The binder covers a strongly basic surface on the protein component of bacterial ribonuclease P, here from Clostridia, the enzyme that trims the leading end from precursor transfer RNAs. Arginines and lysines ring the site, and between them lie a few tyrosines and aliphatic side chains. The binder is a minibinder of 87 residues. Both the structures and the outcomes described here are computed, as predictions from models of the target and binder together; none has been measured.

Target, ribonuclease P protein component: MLPKDRRLRKRADFRKVYQHGRSLAGRYLVVYYLNSGKNKTRFGFSISKKIGKAHERNRIKRTLREVCRKNLRQFKEGFDIIFIARSKIKGINYHGVEKDLLKLSRRANISDKR

Starting design: DMTLEEKIAAALALAEAYYAGELDPEELIAALEDLFDTELVDVDDDNNVNIYVYDDDNNVFYQLKISRKGKKVTYEVRKIKLVNADQ

In silico complex, binder last:
């Protein structure tokens, strides 16, 4: 489970990332990211109601959190990062999501190669 | 299905009600989140209403900011075409 101090939660913090951050689109995800000046990188997630029912959206959010938790050491510190699910993410298993998330994060230069 | 212009018009009406004291911030945020199908609505410290929407079909990110200047409600929209990682 992704630790609480690694979760981006406040609306104002999400707003700052969208307002001042940079973005990049992958196959299943969009990443928004901002150098927050804080010590620890934090993760937020956004999953549109169009993607599926609440159960499906909760499953996708849980998958994204676990990918981030498992790969936490690859991420550079000091970022606030938001992953936005794209519609094509529906039906994609953990490994497909992990592959896209890590590729996107390397391209955005917010993670190191493993 | 509402157009972006129709959604903006509805959002301005909700913001006017908020600025008039007819809606509290939580009511405003909930209505706007539903209207735009987004979880990214907040009222900032300057009392501006900020709405952030990802349009997956067009790979575009919208930033809508609603403000009050005197008695008038105004807005601005930023439209950002997102760059794909494979390009």
């Amino acid at each position: 489970m992704l630790p609480k101090d690694r979760r981006l939660r406040k609306r104002a913090d999400f707003r700052k990332v969208y307002q001042h951050g940079r973005s990049l689109a992958g196959r299943y995800l969009v990443v928004y990211y901002l150098n927050s000046g804080k010590n620890k990188t934090r993760f937020g997630f956004s999953i549109s109601k169009k993607i599926g029912k609440a159960h499906e959206r909760n499953r996708i959010k849980r998958t994204l959190r676990e990918v981030c938790r498992k790969n936490l050491r690859q991420f550079k510190e000091g970022f606030d990062i938001i992953f936005i699910a794209r519609s094509k993410i529906k039906g994609i298993n953990y490994h497909g999501v992990e592959k896209d998330l890590l590729k996107l994060s390397r391209r955005a230069n917010i993670s190191d190669k493993r | 299905d509402m157009t972006l212009e129709e959604k903006i018009a509805a959002a301005l009406a909700l913001a006017e009600a908020y600025y008039a004291g007819e809606l509290d911030p939580e009511e405003l945020i909930a209505a706007l989140e539903d209207l735009f199908d987004t979880e990214l609505v907040d009222v900032d410290d300057d009392n501006n209403v900020n709405i952030y929407v990802y349009d997956d079909d067009n790979n575009v990110f919208y930033q809508l900011k609603i403000s009050r200047k005197g008695k008038k409600v105004t807005y601005e929209v930023r439209k950002i075409k997102l760059v794909n990682a494979d390009q």

The starting design, the first reference, met this surface in three regions. Near one edge, the binder's E33 and D42 formed salt bridges with the target's R11 and R15, while D37 hydrogen-bonded around S48 and K49. In the middle, the binder's L40, Y52, Y54 and F61 packed against F14, R15, Y18, V30, Y32 and I84 of the target, and D56 paired with R86. At the far edge, the loop from L82 to D86 lay along L24 and A25 and reached K103 and R107. Each design below was compared with the reference of the moment, and a swap was kept only if its design ranked higher.

## A85L

The first design carried A85L, a larger aliphatic side chain in the binder's last loop. It ranked lower than the reference, so alanine stayed. A85 had packed on the target's L24 and R107, and its backbone had hydrogen-bonded to A25 and R107. L85 touched more of the target, adding K103 and L104, but the backbone bond to R107 was gone, and the neighboring V83 no longer packed on L24. The extra bulk probably disturbed a close-fitting loop.

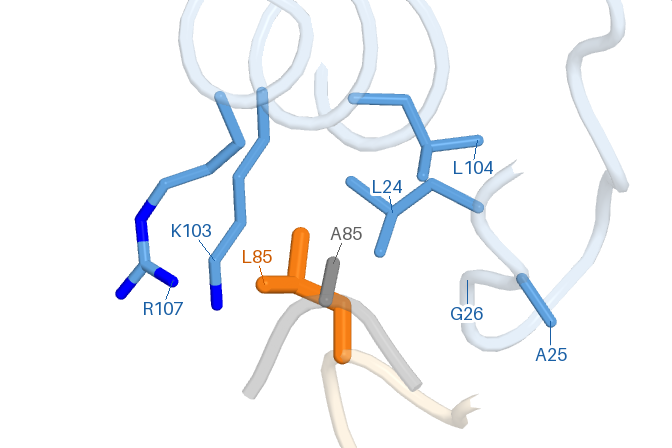
A85L beside the target's L24, K103, L104 and R107, with the old side chain in gray, the new one in orange and the target's residues in blue. Each close-up shows one of several predicted models, with close polar atoms joined by dashes; only those that persist from model to model count as bonds in the text.

## L82Y

Next came L82Y, an aromatic side chain with a hydroxyl at the start of the same loop. The calculation strongly disfavored it, and the reference was unchanged. L82 had packed on the target's V30, a small greasy contact. The model could not place Y82 with any certainty, so there was no new contact to weigh against the one in doubt. Tyrosine's larger size may have been hard to fit here.

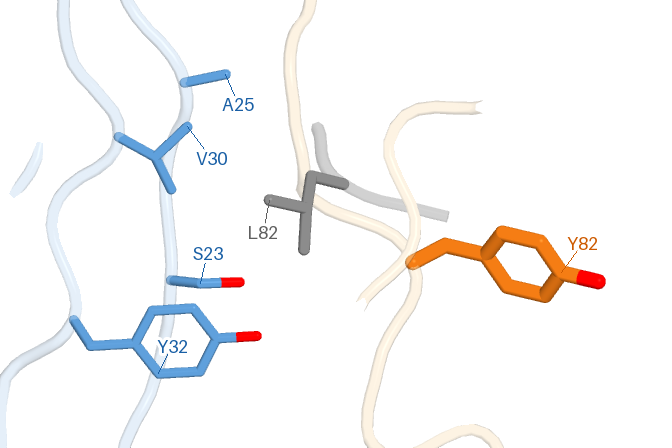
L82Y near the target's S23, A25, V30 and Y32.

## L82M

The same position was then given methionine, L82M, which is close to leucine in size and also hydrophobic. This design too ranked far lower, and L82 was retained. The contacts do not explain why. M82 still packed on V30 and added A25, while the binder's I80 gained packing on Y32. On paper the interface had grown, which is a reminder that a longer contact list need not mean a better predicted binder.

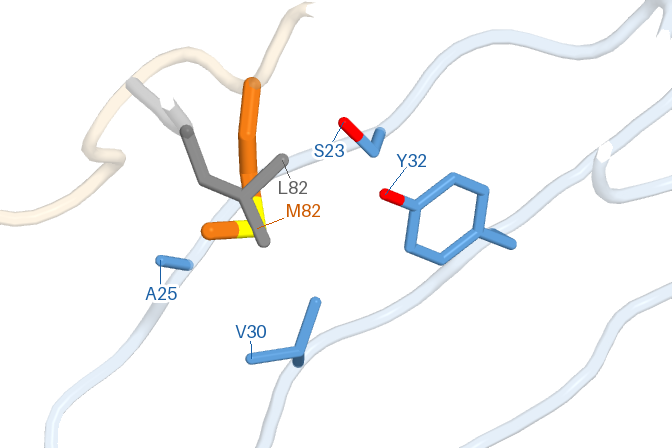
L82M near the target's S23, A25, V30 and Y32.

## Y54R

In Y54R, a positively charged side chain replaced an aromatic one on the binder's second strand. The swap was predicted to be highly damaging, and Y54 stayed. The tyrosine had packed on the target's V30 and I84 and hydrogen-bonded to R86. R54 had no reliable position in the model. A likely reason is charge: arginine offers no aromatic ring to V30 and I84, and it brings a second positive charge toward R86.

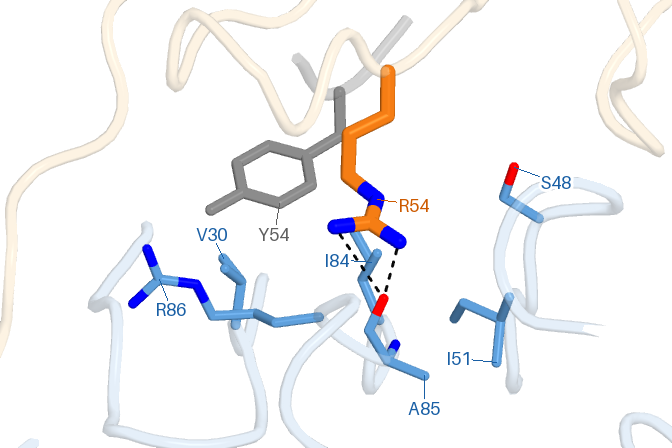
Y54R near the target's V30, I84 and R86.

## A85F

A85F put a large aromatic ring where A85L had put a leucine. It was expected to be a much weaker binder than the reference, which kept its alanine. F85 still packed on the target's L24 and R107, and its backbone still bonded to A25. As with leucine, though, the backbone bond to R107 disappeared and V83 lost its packing on L24. Both larger side chains thus came with the same two losses, which fits the idea that this spot has little room.

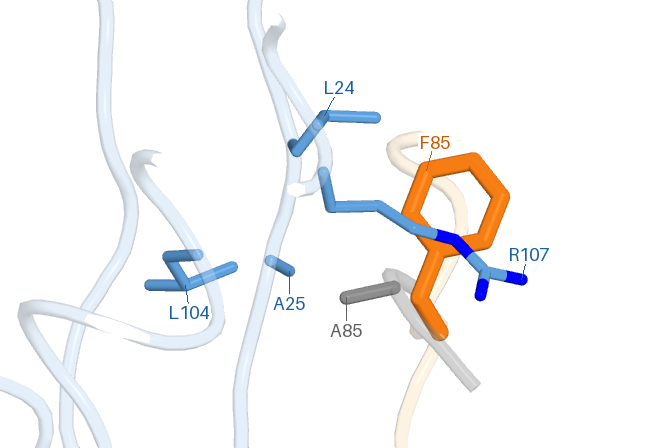
A85F near the target's L24, A25, L104 and R107.

## D42E

The D42E design lengthened an acidic side chain on the binder's first strand without changing its charge. It ranked far below the reference, and aspartate was kept. E42 held the salt bridge to the target's R15 and the packing on R11 and R15, and two hydrogen bonds even appeared nearby, from D37 to the backbone of K50 and from the backbone of E39 to R11. The one recorded loss was distant, V83 from L24. These contacts do not account for so large a drop; the added length may matter in some way they do not show.

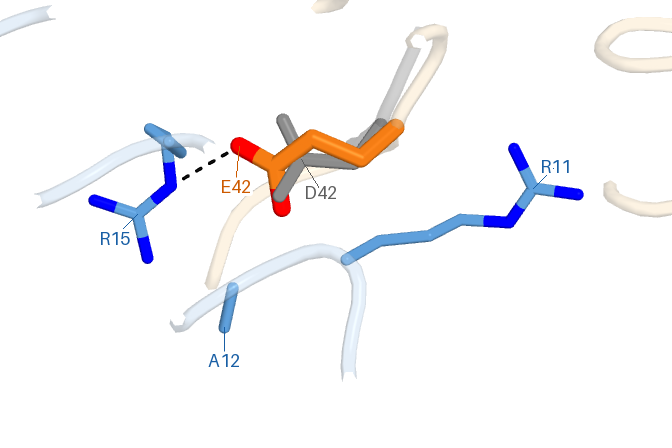
D42E near the target's R11 and R15.

## I29D

I29D replaced a hydrophobic residue on the binder's second helix with an acidic one. The design ranked lower, and the isoleucine remained. I29 had only grazed the target's R11, whereas D29 formed a salt bridge with it. At the interface this looks like a gain, so the contacts do not explain the result. One possibility is that isoleucine's hydrophobic side chain did more for the binder's own packing than for the target.

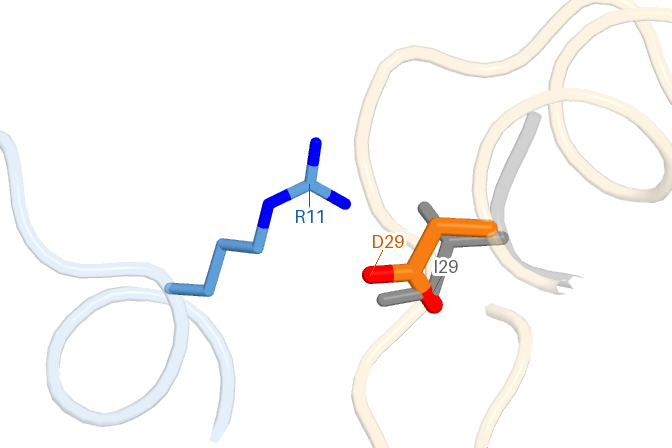
I29D beside the target's R11.

## Y52W

With Y52W, the binder's second strand exchanged one aromatic side chain for a larger one. The swap was predicted to be damaging, and Y52 was kept. Tyrosine had packed on the target's R15 and Y18; tryptophan kept both and added Q19. Around it, however, L40 lost its packing on F14 and N50 lost its packing on R15. The larger ring may have gained its own contact at its neighbors' expense.

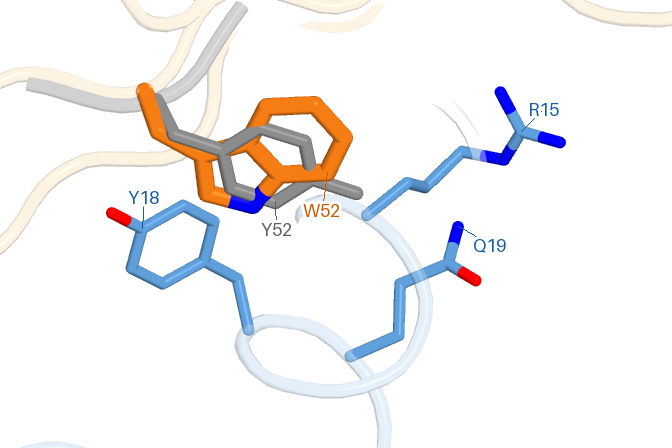
Y52W near the target's R15, Y18 and Q19.

## L82E

L82E placed a negative charge at the position already tried with tyrosine and methionine. The calculation disfavored it heavily, and leucine stayed in the reference. L82 had packed on the aliphatic V30, and E82 could not be positioned with confidence. A charged side chain is a poor partner for valine, which probably counted against it. That cannot be the whole story at this position, since hydrophobic methionine had also ranked far lower.

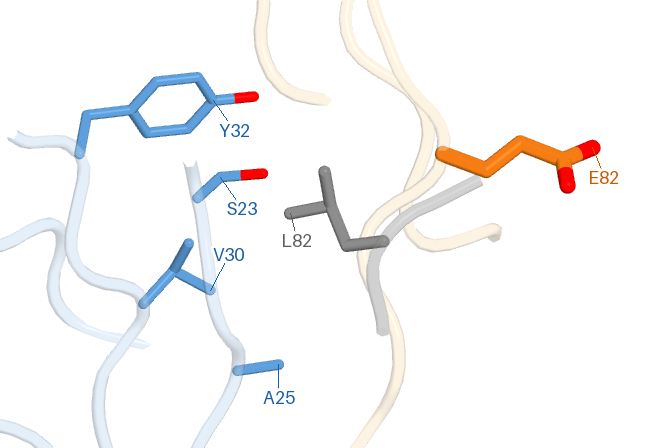
L82E near the target's S23, A25, V30 and Y32.

## D86E

D86E made another acidic side chain longer, this time near the end of the binder's last loop. It was expected to be a weaker binder, and the reference kept D86. The aspartate had formed a salt bridge with the target's K103. E86 lost that pairing and made only slight contact with R107. Elsewhere, Y52 gained packing and a hydrogen bond with Q19, while F61 lost its packing on I84. The missing salt bridge is the plainest candidate for the lower rank.

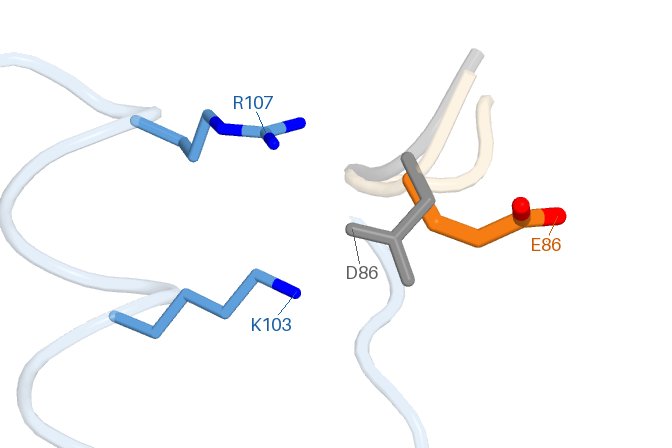
D86E near the target's K103 and R107.

## D44N

D44N removed a negative charge from the binder's first strand while barely changing the side chain's size. The design ranked far lower, and D44 was retained. The aspartate had touched the target's R15 only lightly, and N44 made no lasting contact at all; F61 also lost its packing on I84. Losing a negative charge near an arginine is a reasonable part of the explanation, though the size of the drop exceeds what such a light contact would suggest.

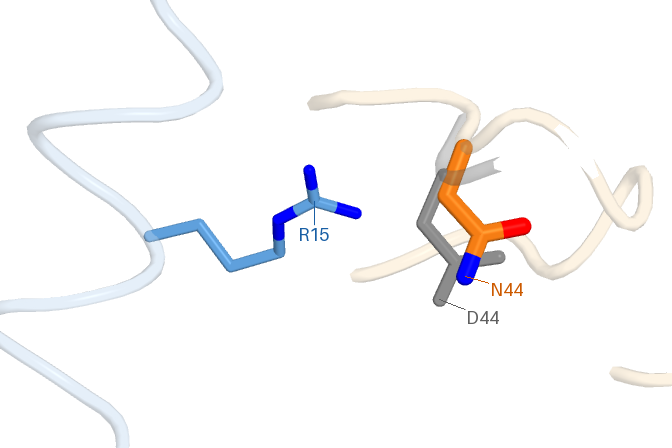
D44N near the target's R15.

## I80E

I80E exchanged a hydrophobic side chain on the binder's fourth strand for an acidic one. This design ranked higher, so E80 was carried forward into a new reference. I80 had scarcely met the target's Y32, whereas E80 hydrogen-bonded to it, and the nearby L82 now packed on Y32 as well as V30. The likely benefit is that a polar side chain could bond with the tyrosine where isoleucine could not.

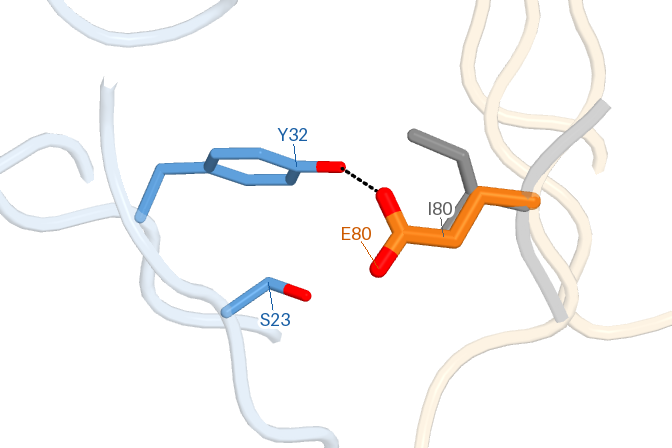
I80E near the target's S23 and Y32.

## D56Q

On the new reference, D56Q replaced an acidic loop residue with a neutral, longer one. It was predicted to be severely harmful, and D56 stayed. The aspartate had packed on the target's R86, formed a salt bridge with it, and hydrogen-bonded to both the side chain and the backbone of S87. Q56 still packed on R86 and bonded to the backbones of the target's A85 and S87, but without a charge it could not form the salt bridge. That loss probably weighed most.

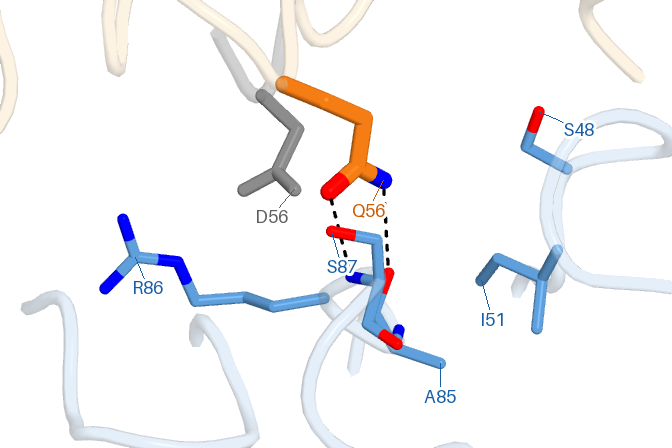
D56Q near the target's A85, R86 and S87.

## D37Y

D37Y put an aromatic side chain in place of an acidic one in the loop before the binder's first strand. It ranked level with the reference, and with no gain to carry forward, D37 remained. The aspartate's bonds to S48 and to the backbone of K49 gave way to a backbone bond from Y37 to S48 and packing on K50. Nearby, E39 gained a salt bridge with K61, while L40 lost its packing on R11. Gains and losses seem to have roughly cancelled.

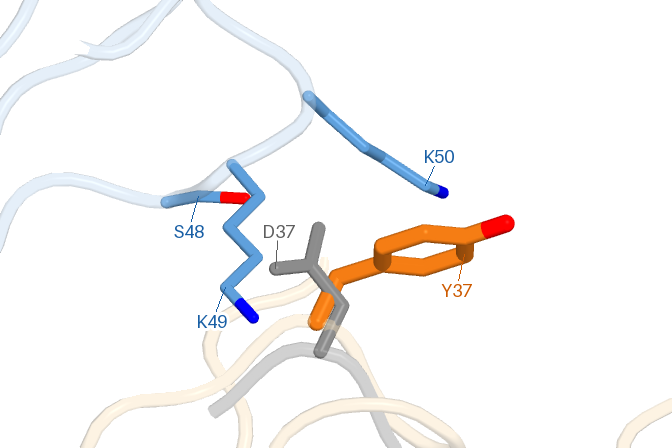
D37Y near the target's S48, K49 and K50.

## L82Y on the new reference

L82Y was tried again, now with E80 beside it. Once more it ranked far lower, and L82 was kept. This time the tyrosine had a clear position, packing on the target's S23 and Y32 and hydrogen-bonding to Y32. It no longer packed on V30, however, and V83 lost its packing on L24. The new polar contact evidently did not make up for these losses in the calculation.

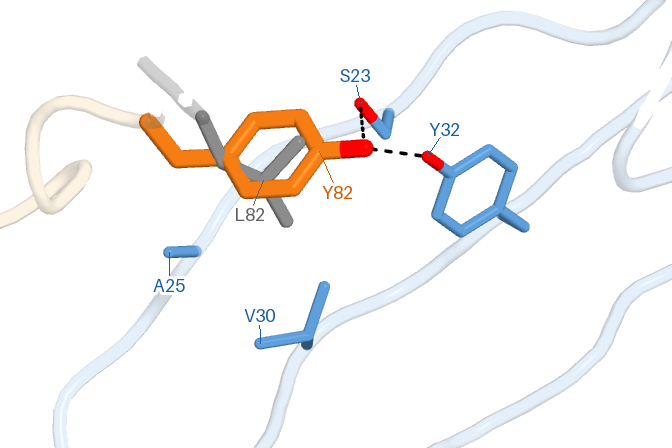
L82Y, in the design that carries E80, near the target's S23, V30 and Y32.

## D34E

D34E lengthened an acidic side chain on the binder's second helix. The swap was predicted to be tolerated, with essentially no change in rank, so D34 stayed in the reference. Both side chains formed the same salt bridge with the target's K49. Because the charge and its partner were preserved, the extra length probably made little difference here, unlike at D42.

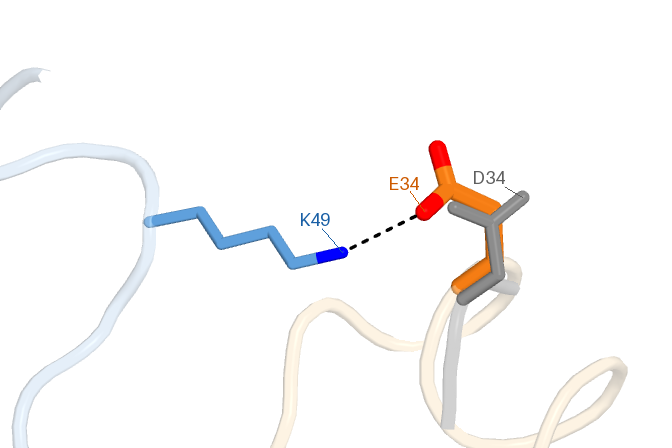
D34E beside the target's K49.

## N84R

N84R introduced a positive charge into the binder's last loop. The calculation disfavored it, and asparagine was retained. N84 had lightly touched the target's L24, A25 and R86. R84 sat close to R86, where two positive charges would be expected to repel, and D86 lost its salt bridge with K103. Adding positive charge to a surface already rich in it is the likely fault.

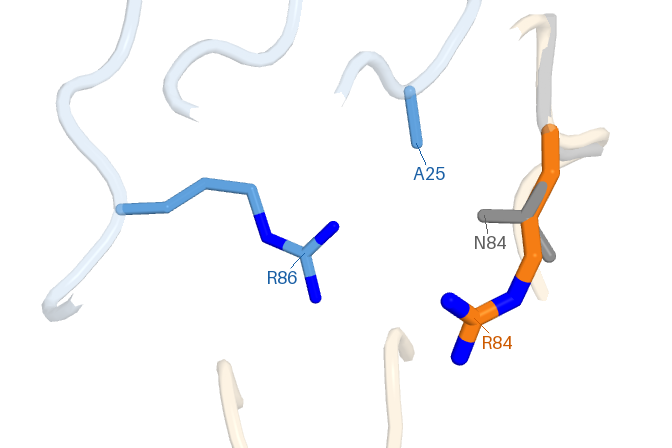
N84R near the target's A25 and R86.

## L40D

L40D replaced a hydrophobic loop residue with an acidic one. The design ranked higher, and D40 joined E80 in the reference. L40 had packed on the target's R11, F14 and Y18. D40 kept only the packing on Y18, but hydrogen-bonded to Y18 and S46. Next to it, D37 exchanged its earlier bonds for a backbone bond to S48 and packing on K50, and the binder's K7 came near K50, a pairing of like charges. New polar bonds probably outweighed the lost greasy contact.

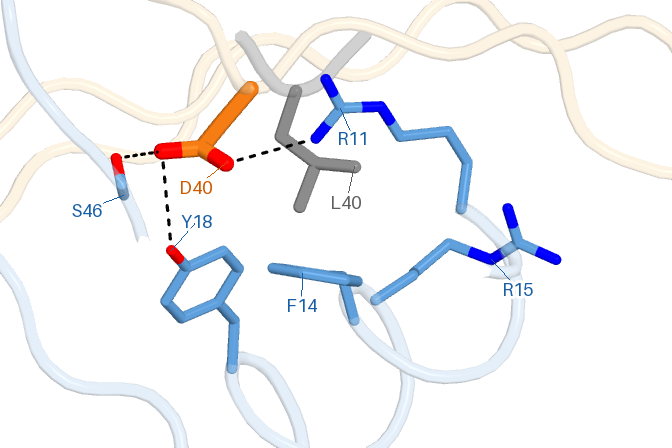
L40D near the target's R11, F14, Y18 and S46.

## F61E

The last design carried F61E, a charged side chain in place of an aromatic one on the binder's third strand. It was strongly disfavored, and F61 stayed. The phenylalanine had packed on the target's Y18, Y32 and I84, in the middle of the interface. E61 had no dependable position in the model. Its charge is probably ill suited to a place where the reference relied on a hydrophobic ring.

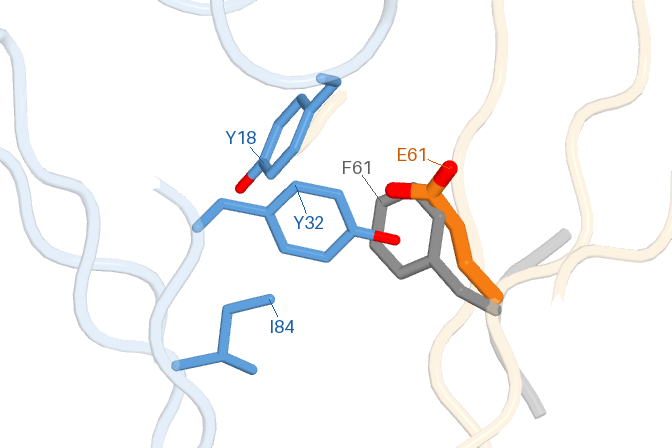
F61E near the target's Y18, Y32 and I84, with the new side chain laid onto the earlier design's pose.

## The final design

The best design was the starting sequence with I80E + L40D, and it ranked far higher than the start.

Final design: DMTLEEKIAAALALAEAYYAGELDPEELIAALEDLFDTEDVDVDDDNNVNIYVYDDDNNVFYQLKISRKGKKVTYEVRKEKLVNADQ

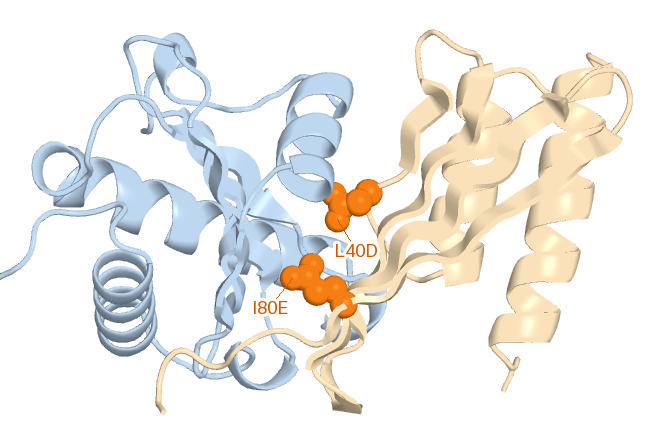
The whole final complex, with the target in pale blue, the binder in pale orange and the side chains that differ from the start as orange spheres.

## What this target asks of a binder

The predictions favor a binder that meets the target's basic rim with well-placed acids and its center with hydrophobic and aromatic side chains. At the center, F61 against Y18, Y32 and I84, and Y54 against V30, I84 and R86, should stay aromatic; a charged side chain was strongly disfavored at each. Y52 is better left as tyrosine than enlarged to tryptophan.

Around the rim, D56 should keep its negative charge for R86, and D42 and D86 should remain aspartate, since glutamate ranked lower at both. D44 also favors its charge, near R15. Length is not critical everywhere: D34 and glutamate served equally well against K49, and D37 could become tyrosine without a predicted cost.

Polar side chains helped at two positions once held by hydrophobic ones, E80 beside Y32 and D40 beside Y18 and S46. That does not make every such exchange safe, because I29D ranked lower despite its new salt bridge with R11.

The last loop calls for the most restraint. Position 85 favors small alanine, and position 82 favors leucine over tyrosine, methionine and glutamate, for reasons the contacts only partly reveal. Added positive charge is best avoided near R86, where arginine at either 54 or 84 ranked lower. Throughout, a new contact was worth having only when its neighbors kept theirs, and even then the prediction sometimes disagreed.